Scientist: An arginine in a target loop sits between acidic side chains from both chains of our starting antibody Fv. The target is S-protein homolog 30, from Brassicaceae.

Target sequence: MLVTITCFGLNQACIKNHVVILNLLAPGRILEYHCYSNVDDLGVKRLDFNATPFTIKFHDEIPNLTKWNCILRQGPNNSMEYSYDVEVYKAGPRLIPRCGQLRAWAARIDGIYFARKYNTPLKRVLFWNK

Starting Fv: VH: QVQLVQSGAEVKKPGSSVKVSCKASGYIFKEYPIEWVRQAPGQGLEWMGIIFILKGKADYNQRFKGRVTITADESTSTAYMELSSLRSEDTAVYYCARVLLTALDTFDLWGQGTLVTVSS VL: DIVMTQTPLSLSVTPGQPASISCRSSQSLLYDDGVNLLHWYLQKPGQSPQLLIYEASNRESGVPDRFSGSGSGTDFTLKISRVEAEDVGVYYCMQGLEDPITFGQGTKLEIK

A model of the two together, with the target as the first chain:
Amino acid sequence: MLVTITCFGLNQACIKNHVVILNLLAPGRILEYHCYSNVDDLGVKRLDFNATPFTIKFHDEIPNLTKWNCILRQGPNNSMEYSYDVEVYKAGPRLIPRCGQLRAWAARIDGIYFARKYNTPLKRVLFWNK
Amino acid sequence: QVQLVQSGAEVKKPGSSVKVSCKASGYIFKEYPIEWVRQAPGQGLEWMGIIFILKGKADYNQRFKGRVTITADESTSTAYMELSSLRSEDTAVYYCARVLLTALDTFDLWGQGTLVTVSS
Amino acid sequence: DIVMTQTPLSLSVTPGQPASISCRSSQSLLYDDGVNLLHWYLQKPGQSPQLLIYEASNRESGVPDRFSGSGSGTDFTLKISRVEAEDVGVYYCMQGLEDPITFGQGTKLEIK
Repeated sequence: MLVTITCFGLNQACIKNHVVILNLLAPGRILEYHCYSNVDDLGVKRLDFNATPFTIKFHDEIPNLTKWNCILRQGPNNSMEYSYDVEVYKAGPRLIPRCGQLRAWAARIDGIYFARKYNTPLKRVLFWNK
Repeated sequence: QVQLVQSGAEVKKPGSSVKVSCKASGYIFKEYPIEWVRQAPGQGLEWMGIIFILKGKADYNQRFKGRVTITADESTSTAYMELSSLRSEDTAVYYCARVLLTALDTFDLWGQGTLVTVSS
Repeated sequence: DIVMTQTPLSLSVTPGQPASISCRSSQSLLYDDGVNLLHWYLQKPGQSPQLLIYEASNRESGVPDRFSGSGSGTDFTLKISRVEAEDVGVYYCMQGLEDPITFGQGTKLEIK
């Protein structure tokens, strides 16, 4: 039978958007991260190499003003001399809240990598500032 | 099943008004904005406006400013588009469409269309 | 208003052959988050438009993989690798960046 299950999705709630932060630097290297929006400040935190990713789950605020930034820092011997203030999420241009968006950001030694879909390879989009 | 069902075809005289209905079923009506698009015979698609049902607010294509009114009735899950001061160039098929919230500003569900003919 | 220009306006294709439709916008459709807000619709004869491709390159659920979208900024392309009889209709590009939402003029695809 080829009757689809499309009727099953008819009353789904708006799935939260996800910003995901990964530390893919190197063994022993710590990623410092500080994520904030216009309304929330999550404070400075540390993520061990290859640890469980940090995830921000949220709905877009109305109107479409939702924006998240994460200040990422890393360096040899935890010097934190390399940094970038990344705009990790921004709401769309029209006043329409979005659902189920992914923004995956990974810190590596040579730069900051990004993907916006699950099961898609990360690719470098930013270089660290010193 | 998820669908948008529009009211039937109408024949109108110049200077009059038309109100097209768009009844939604199979999903949570208030969570999805409804947009209106028209298509004159043999022509392309023209955006008319949008209603944000959850907010109770509508925005319009400036080309239609003052002539178009878009409303919604949550109790009947029905959106309405009213176009006043009709002219012969308003002869078109009028569509309602639901905004797809998982992609930016696309329409994943369309009504069947309502032909409005304006003739003297 | 953002002007959307399609070429060709008409296309006659032998079944099994490829087809390509171009869409150009009067300004960049690349939004600040890196997404191109360009979408493709097919209107089959006597039917309402249906979504084919969203955000330049993503196929909507149920759309055959012979359809693909590409491009960025102001230049976008819809390709059909092997045209079939059910692909007949008018193809429209649409920009979702700013109001008023605007469409290309349409490209009529016919079978030779």

What surrounds that arginine?

Colleague: It is R94, in a basic, proline-containing loop. Target residues go unprefixed, while HC and LC mark the binder's heavy and light chains, each numbered sequentially. R94 forms salt bridges with HC E35, HC D105 and LC D99. Nearby, LC Y31 lies against A91, G92 and P93, and HC F52 covers L95 and I96. All structures and binding effects here are computed, and none is measured.

Scientist: What does HC T102Y with LC Y31H do?

Colleague: The pair is predicted to impair binding. Originally, HC T102 in CDR-H3 hydrogen-bonds through its backbone to Q101, and LC Y31 in CDR-L1 bonds to the A91 backbone. A shorter histidine might not reach, but the variant has no reliable pose and neither edit is isolated. The start remains the incumbent, our best design so far.

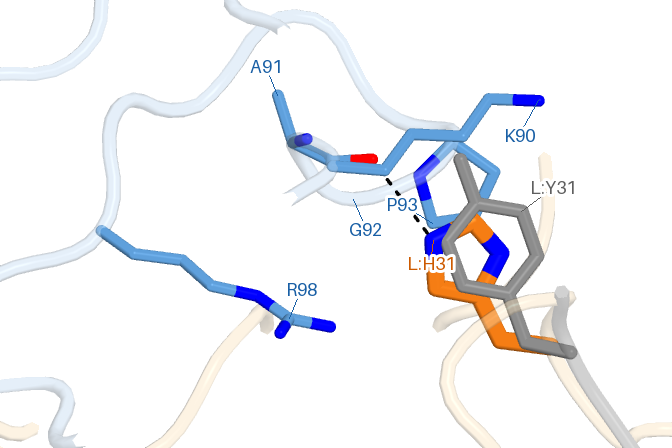
LC Y31H beside K90, A91, G92 and P93, with the old side chain gray, the new one orange and target residues blue. These views use one predicted model apiece and draw its polar contacts as dashes; the text goes by what most predictions agree on, which may be fewer bonds.

Scientist: And HC K55R, in CDR-H2?

Colleague: It is predicted to be harmless but brings no gain, so the incumbent stays. Lysine has no stable contact, and arginine only grazes E61 and P63.

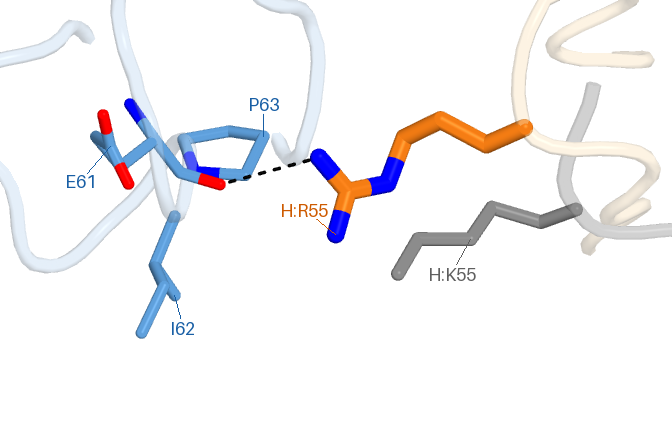
HC K55R near E61, I62 and P63.

Scientist: How about LC D33I, in CDR-L1?

Colleague: Predicted affinity rises, making this the incumbent. Aspartate's salt bridges to R98 and R103 give way to isoleucine packing against W105, V125 and L126. HC D105 picks up a bridge to R98, while LC D32 loses its bridge to K90. Covering that hydrophobic patch is apparently worth more than the lost charge pairs.

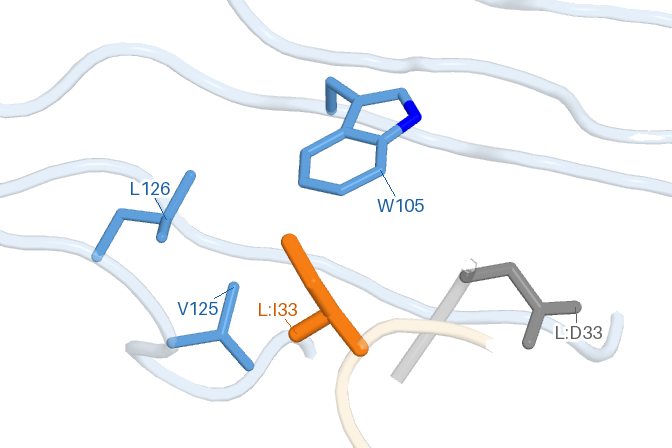
LC D33I with W105, V125 and L126, the old binder overlaid on the new pose.

Scientist: What happens with HC K55I/F107L?

Colleague: That variant ranks worse and is dropped. In the incumbent, HC K55 now rests against I62, while HC F107 in CDR-H3 has no lasting target contact. The phenylalanine might support its own loop, but without a dependable new pose, the contacts offer no explanation.

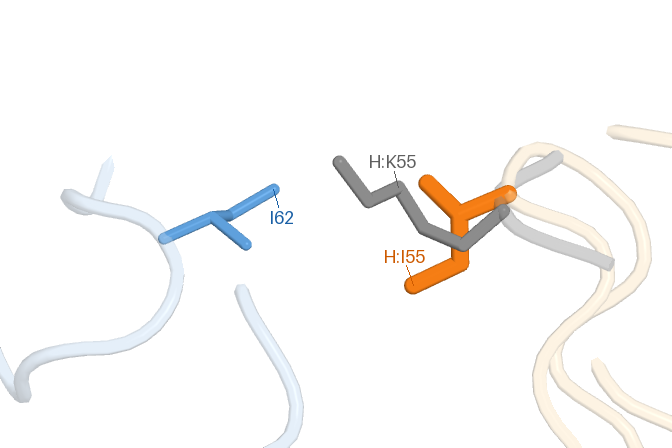
HC K55I near I62, overlaid on the earlier design's pose.

Scientist: And HC E31W/T102S/L104D with LC E55Y?

Colleague: Together they are predicted to be very damaging. The incumbent has HC E31 of CDR-H1 against A13, HC T102 bonded to Q101, HC L104 against P93 and R98, and LC E55 of CDR-L2 paired with R116. Losing nonpolar packing and a salt bridge could both matter, though the variant cannot be placed with confidence.

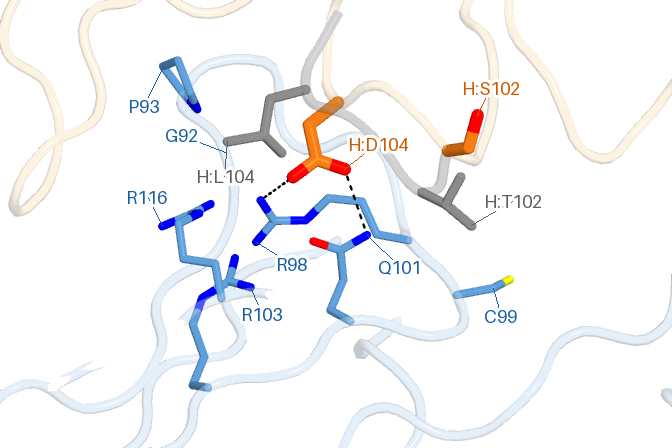
HC T102S/L104D with P93, R98, C99 and Q101.

Scientist: What about HC K55Y/T102Y with LC V35E/E98Q?

Colleague: This set is predicted to improve binding and becomes the incumbent. In CDR-L1, LC E35 keeps valine's packing against R116 and adds salt bridges to R98 and R116, a good match for this basic surface. HC Y102 retains the backbone bond to Q101 and now lies against C99 and G100. HC Y55 loses steady contact with I62, and LC Q98 in CDR-L3 gives up a faint touch on R94. The new bridges and packing are plausible causes, but no edit can be credited alone.

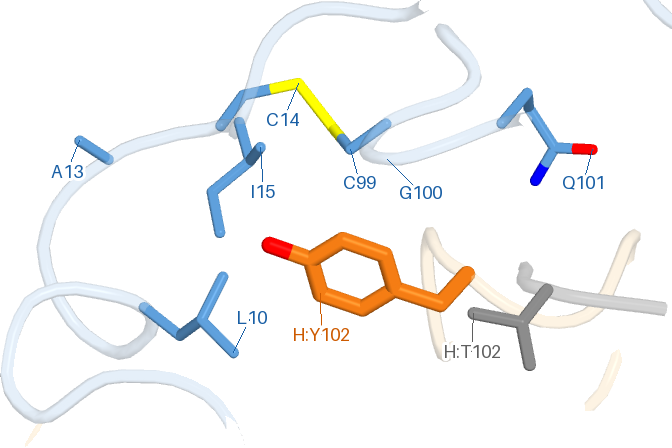
HC T102Y among A13, C99, G100 and Q101.

Scientist: How does HC L101V with LC D99N fare?

Colleague: It is predicted to be advantageous, and both edits carry forward. In CDR-H3, valine keeps leucine's backbone-to-backbone hydrogen bond with C99 but loses its packing there. In CDR-L3, asparagine replaces the salt bridge to R94 with a hydrogen bond and packing. HC D105 also loses its R94 bridge and settles against R98. R94 may not need so many acidic partners, though these contacts don't clearly explain the gain.

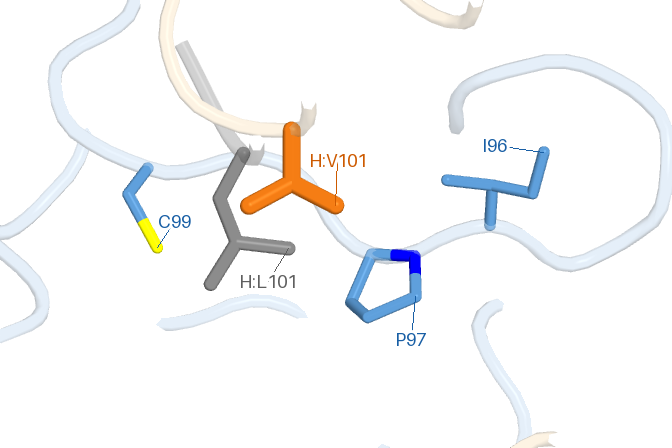
HC L101V beside I96, P97 and C99.

Scientist: What does LC Y31E do?

Colleague: Predicted affinity falls sharply. Tyrosine lies along K90, A91, G92 and P93 and hydrogen-bonds to the A91 backbone, whereas glutamate yields no trustworthy pose. I infer that this stretch favors a flat ring over a negative charge, despite the nearby lysine.

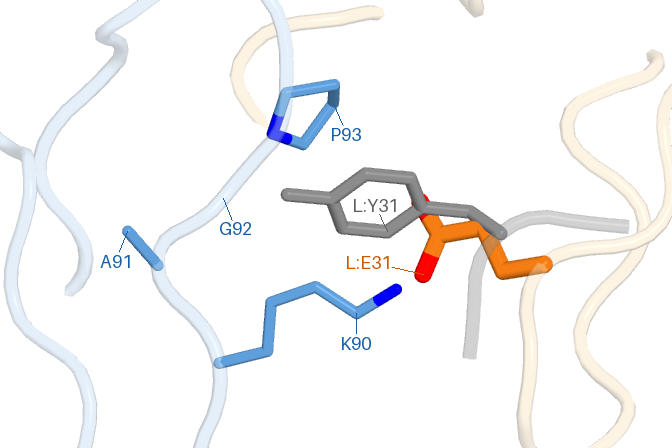
LC Y31E with K90 through P93, overlaid on the earlier design's pose.

Scientist: And HC I28L with LC Y31D/D32I/I33E?

Colleague: That ranks far worse, with no convincing pose. HC I28 in CDR-H1 only brushes G9 and A13, but the CDR-L1 positions have more at stake. The edits remove the LC Y31 ring, the LC D32 charge that pairs with R116, and the LC I33 side chain, now against F114 and V125. Acids probably replace those packing surfaces poorly.

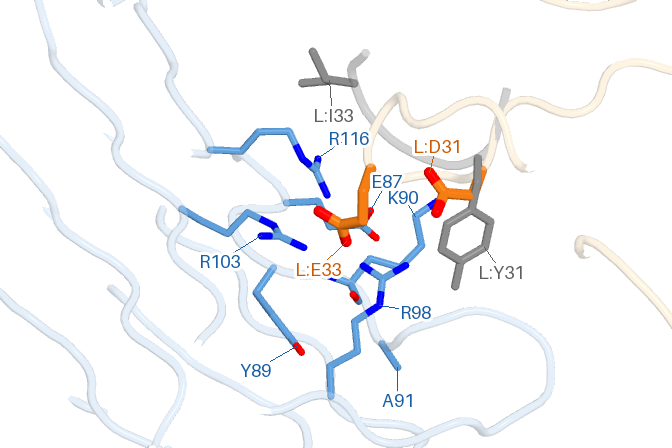
LC Y31D/I33E near K90, A91, R103 and R116, overlaid on the earlier design's pose.

Scientist: What about HC V101L/D105G, in CDR-H3?

Colleague: The combination is predicted to be harmful. Leucine regains its packing against C99, but glycine merely skims R94, where aspartate packed against I96 and R98 and formed a salt bridge with R98. Losing that side chain is a plausible cost, and glycine may loosen the loop, although the return to leucine could contribute.

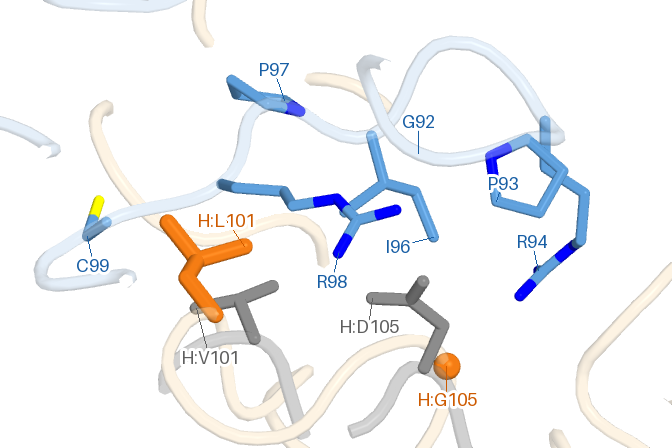
HC V101L/D105G with R94, I96, R98 and C99.

Scientist: And HC I28Y/V101L/D105M with LC L37Y?

Colleague: They are predicted to impair binding severely. Methionine cannot reproduce the HC D105 bridge to R98, and tyrosine might crowd P93, where LC L37 of CDR-L1 sits. The new pose is too uncertain to show what becomes of the light contacts at HC I28 or the HC V101 bond to C99.

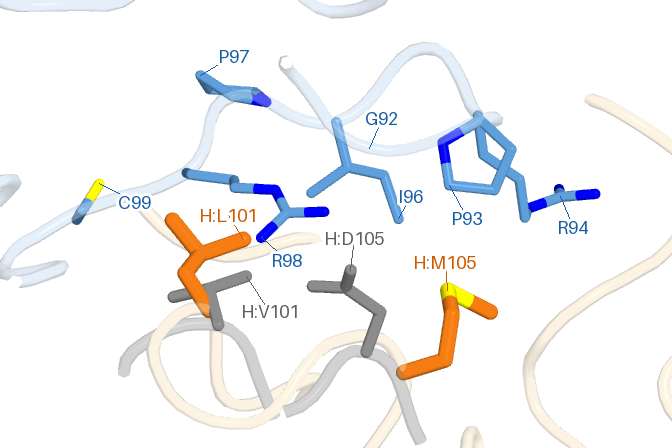
HC V101L/D105M beside I96, R98 and C99.

Scientist: How does HC V99Y with LC I33F/L37F/N99Y compare?

Colleague: It ranks far below the incumbent. HC Y99 in CDR-H3 still meets I96, LC F37 still meets P93, and LC Y99 still bonds to R94. LC F33 leaves V125 and spreads over E87 through K90, R103, W105 and F114. However, the pose shifts and HC D105 loses R98. The added bulk may displace the binder in a way that new contacts don't repay.

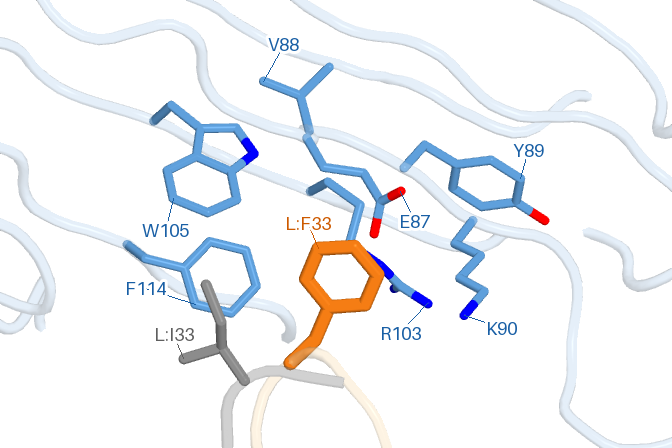
LC I33F among E87 through K90, R103, W105 and F114.

Scientist: What does LC I101V do, in CDR-L3?

Colleague: It is predicted to be tolerated, ranking about level, and isn't kept. The smaller valine packs against R94 as isoleucine does. HC D105 loses R98 here too, so that loss alone seems insufficient to explain the earlier declines.

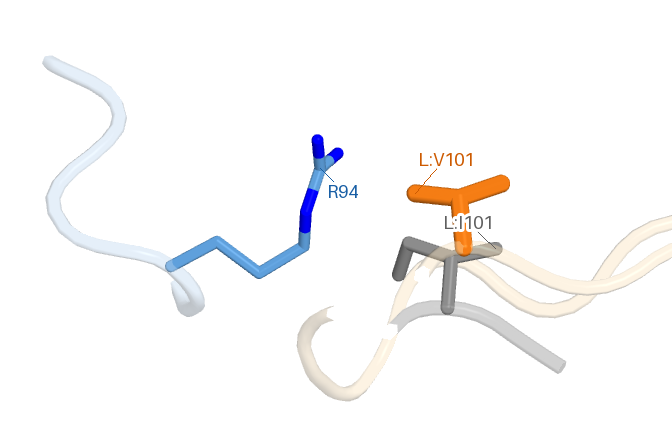
LC I101V next to R94.

Scientist: And HC L54Y/Y102L with LC I33Y/G96W?

Colleague: Predicted affinity falls a long way. HC Y54 in CDR-H2 loses leucine's contact with I62. HC L102 only brushes I15, C99 and G100, where tyrosine packed against C99 and bonded to the A13 backbone. LC Y33 trades V125 for W105 and a bond to the E87 backbone, and LC W96 in CDR-L3 presses on P93, which glycine hardly reached. The pose shifts too, so the cost can't be assigned to one edit.

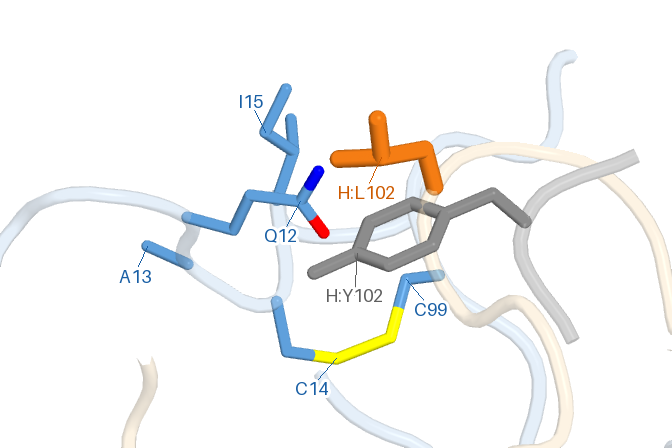
HC Y102L near A13, I15 and C99.

Scientist: What about HC F52W, in CDR-H2?

Colleague: Predicted affinity holds about steady, so phenylalanine stays. Tryptophan keeps L95 but exchanges I96 for packing against R94 and a hydrogen bond to its backbone, apparently an even trade.

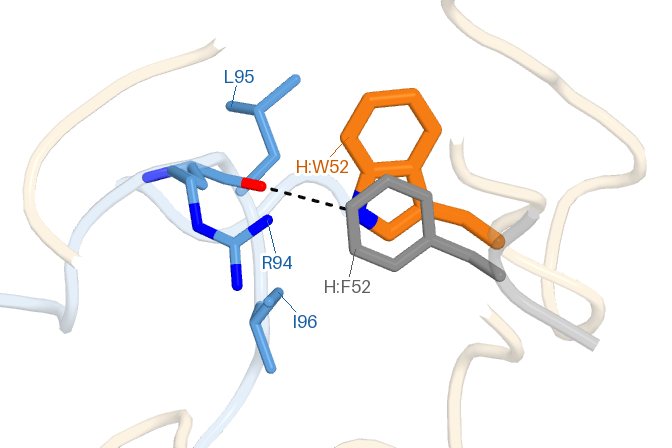
HC F52W beside R94, L95 and I96.

Scientist: And LC Y31W?

Colleague: This edit is predicted to be harmful. Tryptophan preserves the hydrogen bonds to K90 and A91 and most of tyrosine's packing, but no longer packs against A91. The larger ring probably fits this stretch less closely, though the decline is smaller than with glutamate.

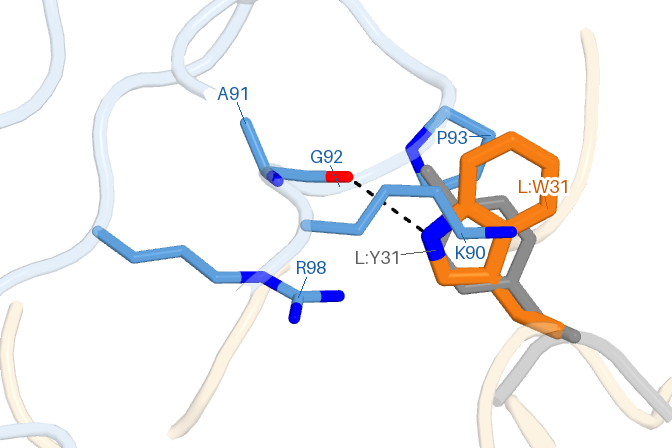
LC Y31W with K90, A91, G92 and P93.

Scientist: Which design is best overall?

Colleague: The incumbent carrying HC K55Y/L101V/T102Y and LC D33I/V35E/E98Q/D99N. It ranks far better than the start, with moderate confidence in its predicted interface. In this model, HC Y55 does reach the target, resting against I62 and P97 and bonding to the L95 backbone.

Final Fv: VH: QVQLVQSGAEVKKPGSSVKVSCKASGYIFKEYPIEWVRQAPGQGLEWMGIIFILYGKADYNQRFKGRVTITADESTSTAYMELSSLRSEDTAVYYCARVLVYALDTFDLWGQGTLVTVSS VL: DIVMTQTPLSLSVTPGQPASISCRSSQSLLYDIGENLLHWYLQKPGQSPQLLIYEASNRESGVPDRFSGSGSGTDFTLKISRVEAEDVGVYYCMQGLQNPITFGQGTKLEIK

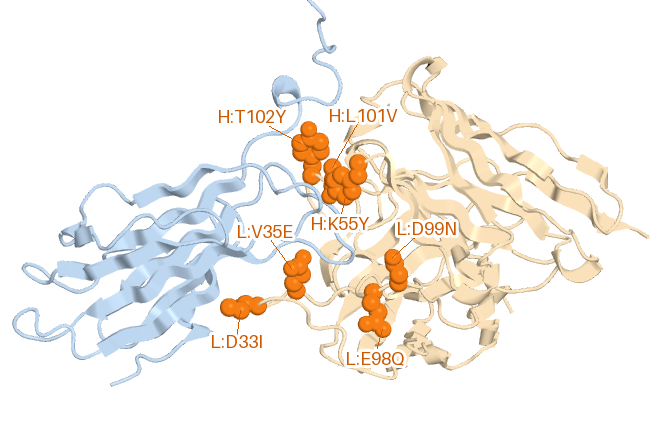
The whole final complex, with the target pale blue, the binder pale orange and side chains that differ from the start as orange spheres.

Scientist: So what does this target want from a binder?

Colleague: The predictions favor a close fit along K90 through C99, with charge placed selectively. Single edits give the clearest lessons: tyrosine at LC 31 against the A91 stretch, and isoleucine over aspartate at LC 33, by F114 and V125.

Combined edits suggest LC E35 facing R98 and R116, HC D105 beside I96 and R98, and HC V101 and HC Y102 at C99. Around R94, the favored design combines acidic HC E35, neutral polar LC N99 and an aliphatic residue at LC 101. Either phenylalanine or tryptophan suits HC 52, next to L95.

The predictions argue against swapping CDR-L1 packing residues for acids simply because the target is basic, and against adding several bulky rings at once. More tentatively, they disfavor giving up the aspartate at HC 105.